Scientist: The target is a putative gamma-glutamylcyclotransferase from Gigasporaceae, possibly one domain of it: MSTEFSCFFYGSLIFPEVMGRILSDYGKEKITVHINSGAPAVLKGYKRRQVRGAWYPAIIKSNENDEAKGIFLKGLSYNDILKLDDYEGDQYKREDVKVFVGDSLDPIPAQTYVWIESANMLEDKDWDPTEFKKKFDKNMINLANPDE

The starting binder has 74 residues: SEEEKFEEALKEIRRILKKEVKMGFKYTDEDLAELAKIVLKRNYGDDDKEVFERLLKFAEDYLEKVEKEFKEFQ

Structure prediction before any mutation:
């Protein structure tokens, strides 16, 4: 009967490696949510864009025909939400939305992080999760051998 | 004012570096220089070597601070 949150993630947190770092407080705490249980989901009426100068994206409200792809994750505790809020920072606001999970035709409630800074900080292109993952994996390898 | 413009640029650098180090990214010297250039252009419009070097120095110092905070030995 504990309070439980459901979120839609569309950026760096779609990767369990990143989610795990944040929810475990960088390895200090055991993760209680099944971070690999995220289901494919779609948020309609928003568009995802690359943040200029950063490797992470943002979503902003857009035309009804636009959508953002991501994952739906349930079972988050309030403590998990506090860690996610701290990670996302003050460039985003956690908002109530409805998302389509899997093949369902009925959207369900979730919370997501919506960009609240100037739109001129966003590129006109979508964020590419494949390029993010390549950079992320390369950086972990490079740190093991920085001079190579 | 010039002071306000510089503080906004520093704020952008802090926000980006902190979030990316938190997610596990490690910056190279080239990455820091590129970040400083983008932030310079967004807040000042044109290249300014003196401002660039001040932003880059701040980014280097701040990165060191943040990386200490989020060490991976836990």
């Amino acid at each position: 009967m504990s309070t439980e949150f459901s979120c839609f993630f569309y950026g760096s947190l779609i990767f369990p490696e990143v989610m795990g770092r944040i929810l475990s407080d960088y390895g200090k705490e055991k993760i209680t949510v099944h971070i690999n249980s995220g289901a494919p989901a779609v948020l309609k009426g928003y568009k995802r864009r690359q943040v200029r100068g950063a490797w992470y994206p943002a979503i902003i409200k857009s035309n009804e025909n636009d959508e953002a792809k991501g994952i739906f994750l349930k079972g988050l505790s309030y403590n998990d939400i506090l860690k996610l809020d701290d990670y996302e920072g003050d460039q985003y606001k956690r908002e109530d939305v409805k998302v389509f999970v899997g093949d369902s035709l009925d959207p369900i409630p979730a919370q997501t992080y919506v960009w609240i800074e100037s739109a001129n900080m966003l590129e006109d292109k979508d964020w590419d999760p494949t390029e993010f993952k390549k950079k992320f994996d390369k950086n972990m390898i490079n740190l093991a051998n920085p001079d190579e | 004012s010039e002071e306000e413009k510089f503080e906004e640029a520093l704020k952008e650098i802090r926000r980006i570096l902190k979030k990316e180090v938190k997610m596990g990214f490690k910056y190279t010297d080239e990455d820091l220089a590129e970040l400083a250039k983008i932030v310079l252009k967004r807040n000042y419009g044109d290249d300014d070597k003196e401002v660039f070097e001040r932003l880059l120095k701040f980014a280097e110092d701040y990165l060191e601070k943040v990386e200490k905070e989020f060490k991976e030995f836990q």

Where does it sit?

Colleague: Its first helix and the following loop lie against a largely aromatic patch formed by target W55, Y56, Y87, F132 and F136, near acidic D86, E88, D90 and E117. Its second helix reaches target R52 and M121. All structures and outcomes here are computed, with no experimental backing.

Scientist: Are M23I and F25M together bad news for binding?

Colleague: No, they are predicted to be good news, and this variant becomes the parent sequence. At the end of helix 1, I23 keeps target Y87 and F132 but trades S12 and Y56 for V18 and I22. In the loop, M25 touches target W55, F132, K135 and F136, as phenylalanine does. Binder K19 and Y27 gain hydrogen bonds to the target backbone. The new shapes may seat the binder better, though neither mutation can take sole credit.

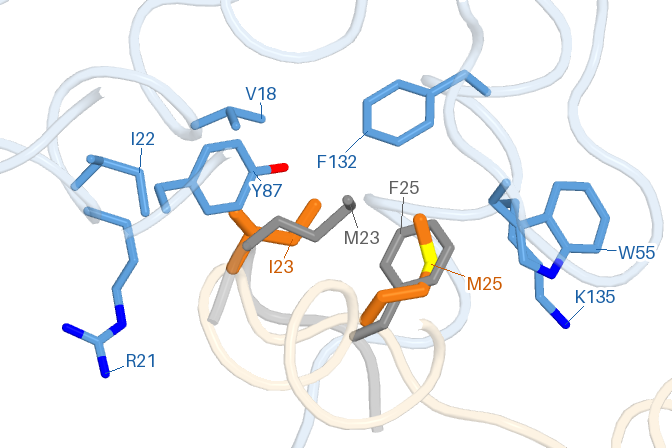
M23I and F25M near target V18, W55, Y87 and F132, with old side chains gray, new ones orange and target residues blue. In every panel, a dashed line is a polar contact in that particular model; only those that persist from model to model count as bonds in the text.

Scientist: Evaluate R15A with D31E: better, worse or equivalent?

Colleague: A better binder by prediction, so both join the parent sequence. A15 in helix 1 gives up arginine's salt bridges to target D90 and E117, keeping only the contact with Q91. E31 in helix 2 preserves the salt bridge to target K135, and binder K19 gains target Y92. The lost bridges seem dispensable, perhaps because exposed ion pairs compete with water.

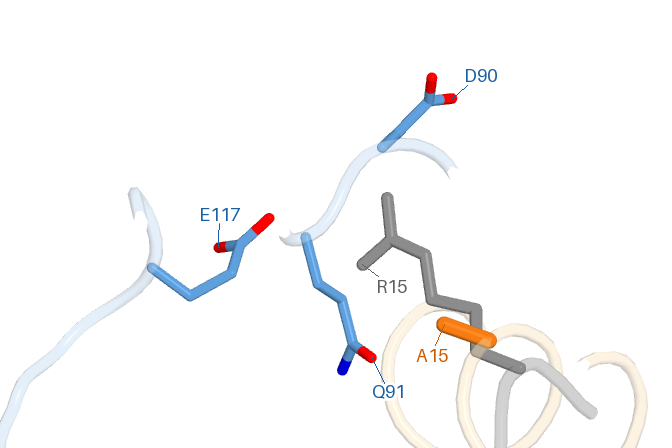
R15A beside target D90, Q91 and E117.

Scientist: Do A15Q and R42H make the binder stick better?

Colleague: No, predicted binding stays roughly where it is, and the parent sequence stands. Q15 touches target Q91 just as alanine does. In helix 2, H42 removes a positive charge near target R52 and keeps M121, but loses N120. Those effects may cancel.

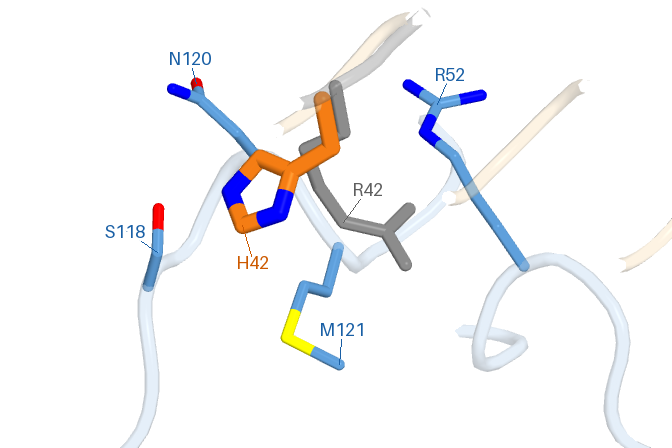
R42H near target R52, N120 and M121.

Scientist: How would E20M with G24W change engagement with the target?

Colleague: It weakens predicted engagement sharply, leaving no reliable pose. In the parent sequence, E20 in helix 1 lies against target W55 and Y56 and hydrogen-bonds to the W55 backbone, which methionine's side chain cannot do. G24 starts the loop, just grazing target R21, N139 and M140. Tryptophan may not fit there, but either mutation could be responsible.

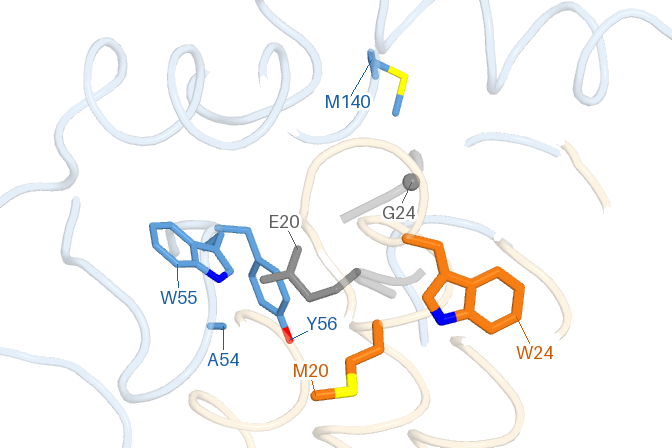
G24W and E20M overlaid on the parent's pose, near target W55, Y56 and M140.

Scientist: Is G24M with F73M bad news?

Colleague: Yes, very bad news in the prediction, and the binding mode becomes uncertain. F73, near the end of helix 3, normally rests on target K28. Suspicion falls more on position 24, since glycine allows tight turns and close approaches that a side chain can obstruct.

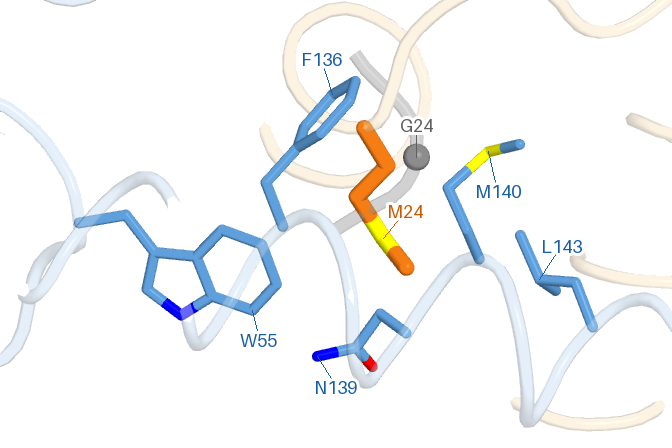
G24M near target F136, N139 and M140.

Scientist: Where does K19R with F73I rank: better, worse or equivalent?

Colleague: Equivalent as modelled, so neither is kept. In helix 1, R19 preserves lysine's salt bridge to target E88 and its packing against Y56, Y87 and Y92, while its hydrogen bond shifts from the Y87 backbone to that of E88. Either long, positive side chain seems to suit this spot. I73 hardly reaches target K28, suggesting that contact matters little.

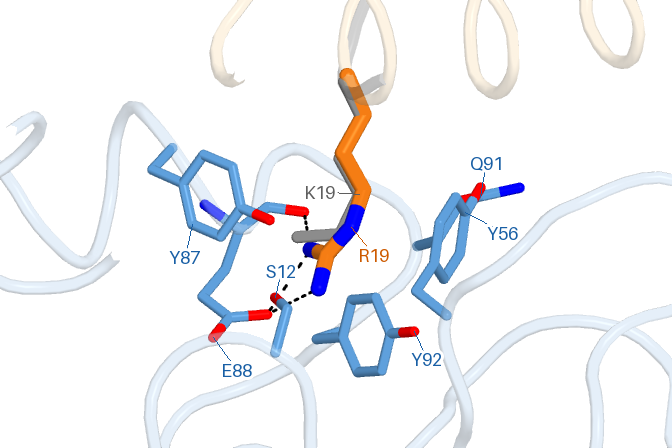
K19R among target Y56, Y87, E88 and Y92.

Scientist: Does the binder hold on better with K26Q and F73V?

Colleague: No, computed binding is about the same, and the parent sequence stays. In the loop, Q26 keeps the backbone hydrogen bond to target K135 and adds hydrogen bonds to N139 and N142. V73 largely lets go of target K28. Extra hydrogen bonds need not bring a net gain.

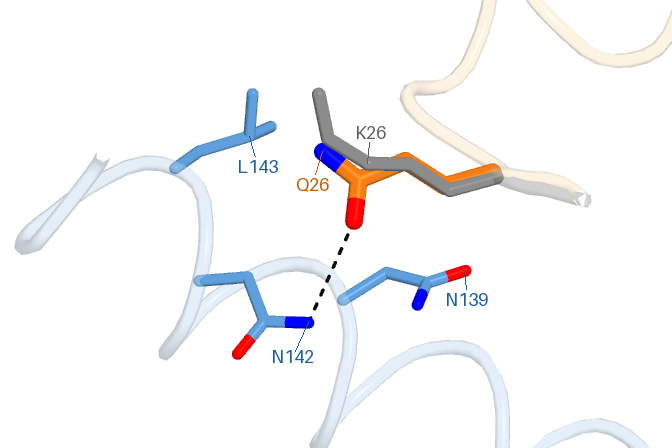
K26Q beside target N139, N142 and L143.

Scientist: What do A15K and E20R do to engagement?

Colleague: They are predicted to weaken it greatly. K15 restores the salt bridges to target D90 and E117, but R20 loses the hydrogen bond to the target W55 backbone and the contact with Y56. Binder K19 also loses its bond to the target Y87 backbone. Arginine cannot accept a hydrogen bond as glutamate does, so position 20 is the likelier cause.

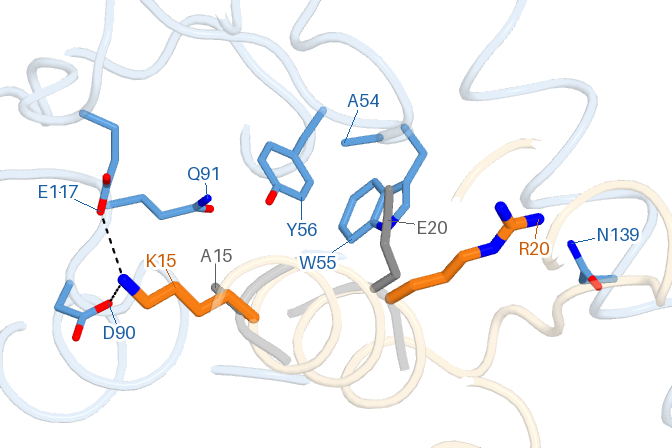
A15K and E20R near target W55, Y56, D90 and E117.

Scientist: Are A15V, I16V and R42W bad news?

Colleague: Yes, predicted binding is worse. V15 still touches target Q91, and V16 in helix 1 still touches A54. W42 drops the like-charge pairing with target R52 and adds S118 to its contacts with N120 and M121. These contacts don't explain the decline, though valine's poor fit in helices could contribute.

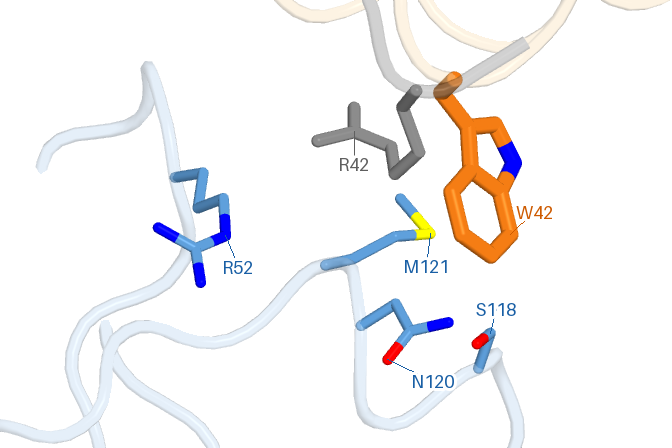
R42W near target R52, S118, N120 and M121.

Scientist: Evaluate I16V, K19M and R42L together.

Colleague: A far worse binder by prediction, with no dependable pose. V16 shortens the side chain facing target A54, and L42 replaces the arginine against N120 and M121. M19 keeps a long, greasy chain but cannot form lysine's salt bridge to target E88 or its hydrogen bond to the Y87 backbone. That loss is a plausible cause, though it isn't isolated.

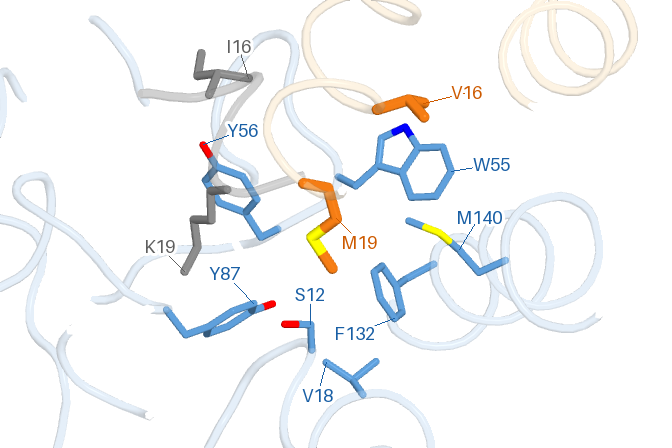
K19M and I16V with target W55, Y56 and Y87.

Scientist: Do K11R, E12Q and V39Y improve the grip?

Colleague: Yes, they improve predicted binding, and this variant is the new parent sequence. Neither K11 in helix 1 nor V39 in helix 2 has a steady contact beforehand. Now R11 forms a salt bridge with target E117, while Y39 lies against R52 and M121 and hydrogen-bonds to the R52 backbone. Q12 keeps target M121 and adds a hydrogen bond to N120. Binder I16 also gains target Y56 and M121. Together they appear to close up this side of the interface, although binder K22 loses its salt bridge to target D86.

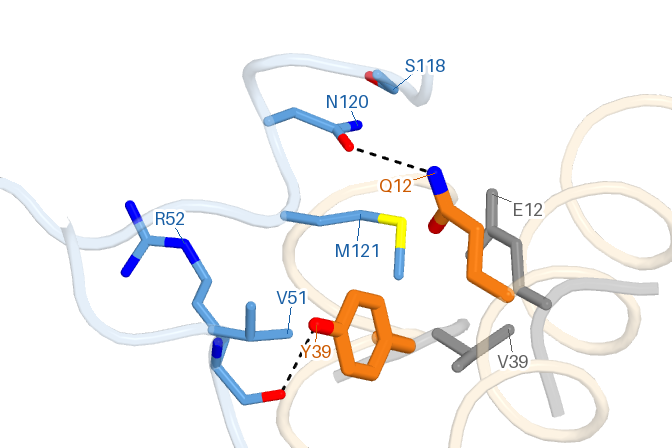
E12Q and V39Y near target R52, N120 and M121.

Scientist: How does engagement respond to G24E, R42T and F70M?

Colleague: It weakens drastically in the prediction, and no pose is trustworthy. E24 puts a charged side chain close to target N139 and M140. Threonine is probably too short to copy R42, which now touches target R52 and hydrogen-bonds to the N120 backbone. M70 removes the helix 3 ring resting on target Y26. Any of these could contribute.

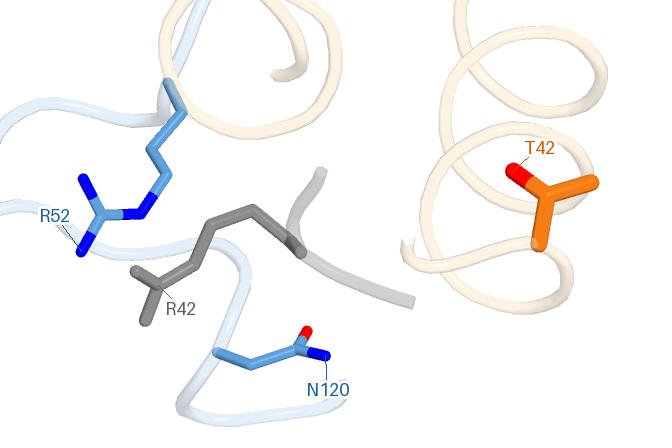
R42T overlaid on the parent's pose, beside target R52 and N120.

Scientist: Is Q12I with E31D bad news?

Colleague: Yes, it is expected to bind worse. I12 keeps target M121 but cannot hydrogen-bond to N120. E31 by now touches target W55 as well as pairing with K135, whereas the shorter D31 loses W55 and scarcely reaches K135. Polarity at 12 and reach at 31 may both matter.

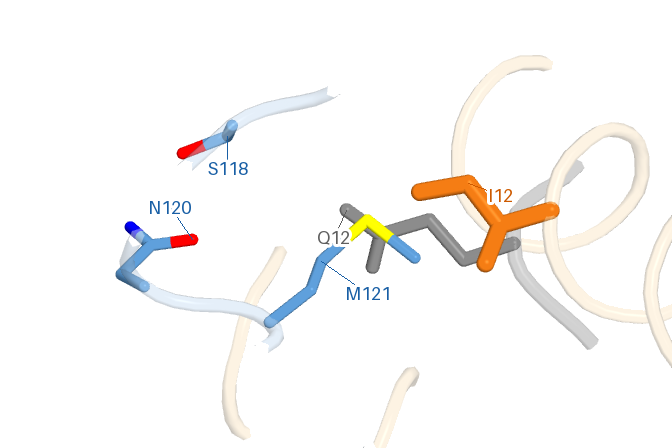
Q12I near target S118, N120 and M121.

Scientist: Better, worse or equivalent for K19E, K22V and L35H?

Colleague: Far worse as computed, without a credible pose. E19 puts a negative charge where lysine pairs with target E88, which should repel. V22 in helix 1 removes a side chain that touches target Y87 and hydrogen-bonds to the D86 backbone. H35 in helix 2 puts a polar ring where leucine meets target G53. The charge reversal is the obvious suspect, but it isn't tested alone.

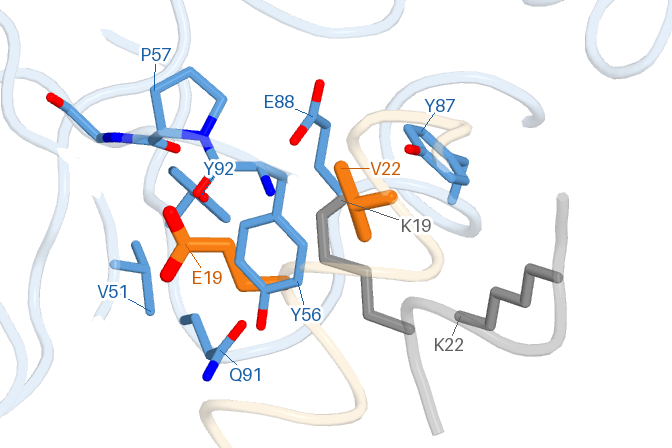
K19E and K22V overlaid on the parent's pose, near target Y56, Y87, E88 and Y92.

Scientist: Does the binder stick better with Q12R and I16T?

Colleague: No, predicted binding is much worse. R12 keeps target M121 but loses the hydrogen bond to N120. T16 gains a hydrogen bond to target Y56 yet loses M121, and binder Y39 lets go of target R52. A smaller, polar residue at 16 may loosen the packing on this side.

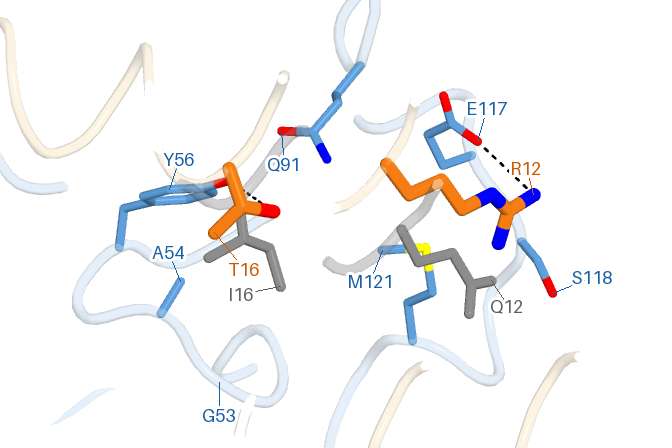
I16T and Q12R near target A54, Y56 and M121.

Scientist: How would Q12A and G24Y affect engagement?

Colleague: They weaken it severely in the model, which finds no convincing pose. A12 cannot bond to target N120, and Y24 adds a large ring near N139 and M140. Tryptophan, methionine, glutamate and tyrosine at 24 all coincide with losing the pose. Each comes with other mutations, but the pattern argues for glycine.

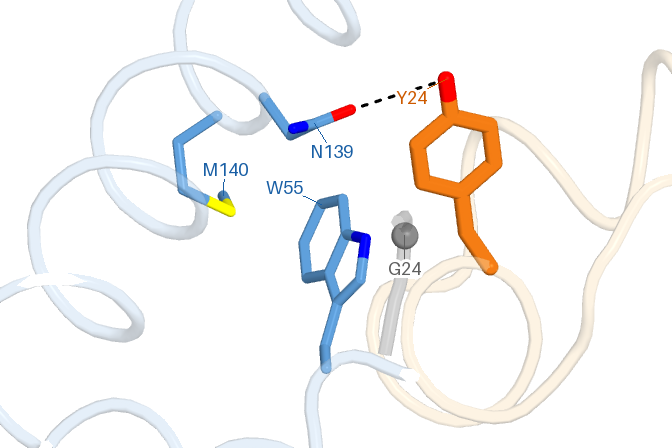
G24Y near target W55, N139 and M140.

Scientist: Are R11K, A15D and M25F bad news?

Colleague: Yes, predicted binding falls. K11 keeps the salt bridge to target E117, and D15 still touches Q91, though it brings negative charge toward an acidic patch. F25 retains methionine's partners and adds target N139, while binder K22 and K26 lose backbone hydrogen bonds to target Y26 and K135. The rigid ring may displace the loop, but the blame can't be assigned.

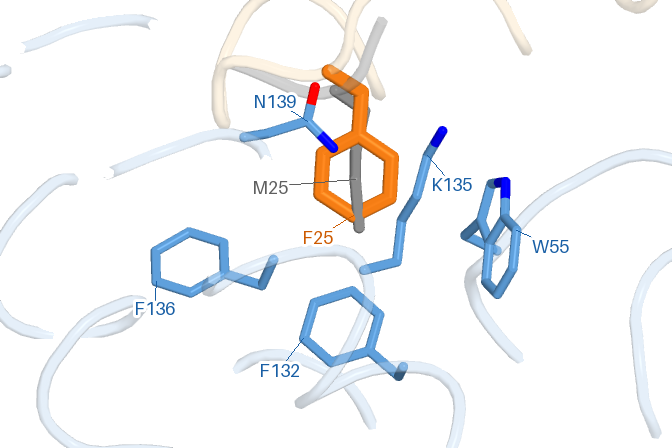
M25F among target W55, F132, K135, F136 and N139.

Scientist: How do you rate Q12N, I23M and F73L?

Colleague: As a much worse binder, going by the prediction. The shorter N12 misses target N120. M23 returns to target S12 and Y56 and gives up F136, while binder K19 loses target Y92 and its bond to the Y87 backbone. L73 keeps a backbone hydrogen bond to target K28, so positions 12 and 23 are the likelier causes.

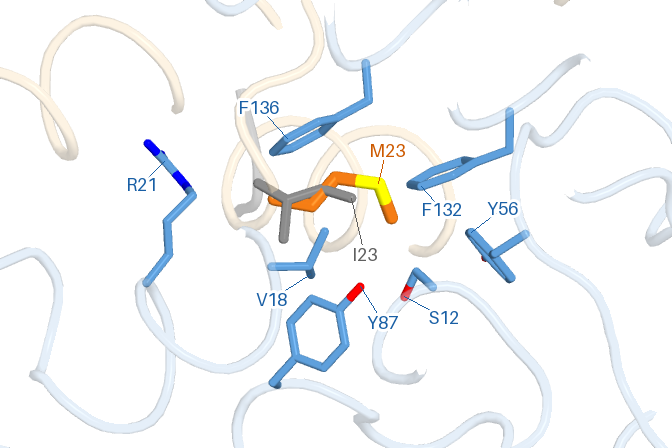
I23M among target S12, Y56, Y87, F132 and F136.

Scientist: Do Q12W and Y39F make binding tighter?

Colleague: No, they make predicted binding far worse. W12 spreads over target W115, E117 and M121 but loses the hydrogen bond to N120. Lacking the hydroxyl, F39 loses both the hydrogen bond and the packing with target R52. Binder I16 also leaves target Y56 and M121. Added bulk apparently cannot replace those polar anchors.

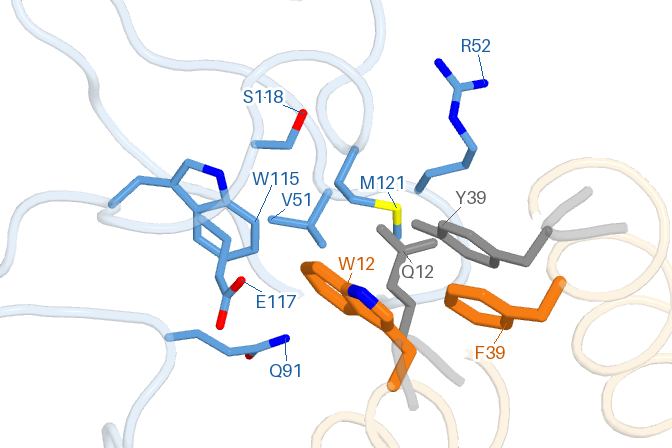
Q12W and Y39F near target R52, W115, E117 and M121.

Scientist: Which design is best overall?

Colleague: The parent sequence carrying K11R, E12Q, R15A, M23I, F25M, D31E and V39Y. It ranks far above the start, with a confident predicted interface: SEEEKFEEALRQIRAILKKEVKIGMKYTDEELAELAKIYLKRNYGDDDKEVFERLLKFAEDYLEKVEKEFKEFQ

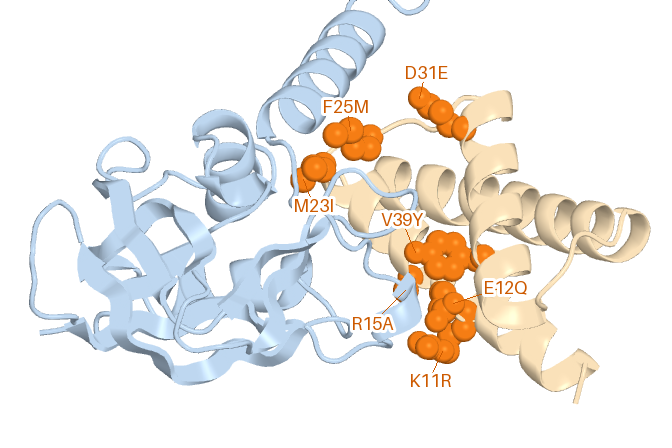
The final complex, with the target pale blue, the binder pale orange and side chains that differ from the start as orange spheres.

Scientist: What does this target want from a binder?

Colleague: The predictions favor hydrophobic packing framed by well-placed polar groups, though the mutations come in combinations, so single-position preferences are inferred. Binder I23 and M25 cover target W55, Y87, F132 and F136, and I16 meets A54, Y56 and M121. Position 19 suits lysine or arginine, lying among the target's tyrosines and pairing with E88.

Around them, the predictions favor glutamate at 20 for the target W55 backbone, glutamine at 12 for N120, tyrosine at 39 for the R52 backbone, glutamate at 31 for K135 and a positive residue at 11 for E117. Alanine suffices at 15, and positions 26 and 73 look tolerant. They disfavor any side chain tried at 24, loss of the positive charge at 19, smaller residues at 16, and trading the hydrogen bonds at 12, 20 or 39 for bulk or extra charge.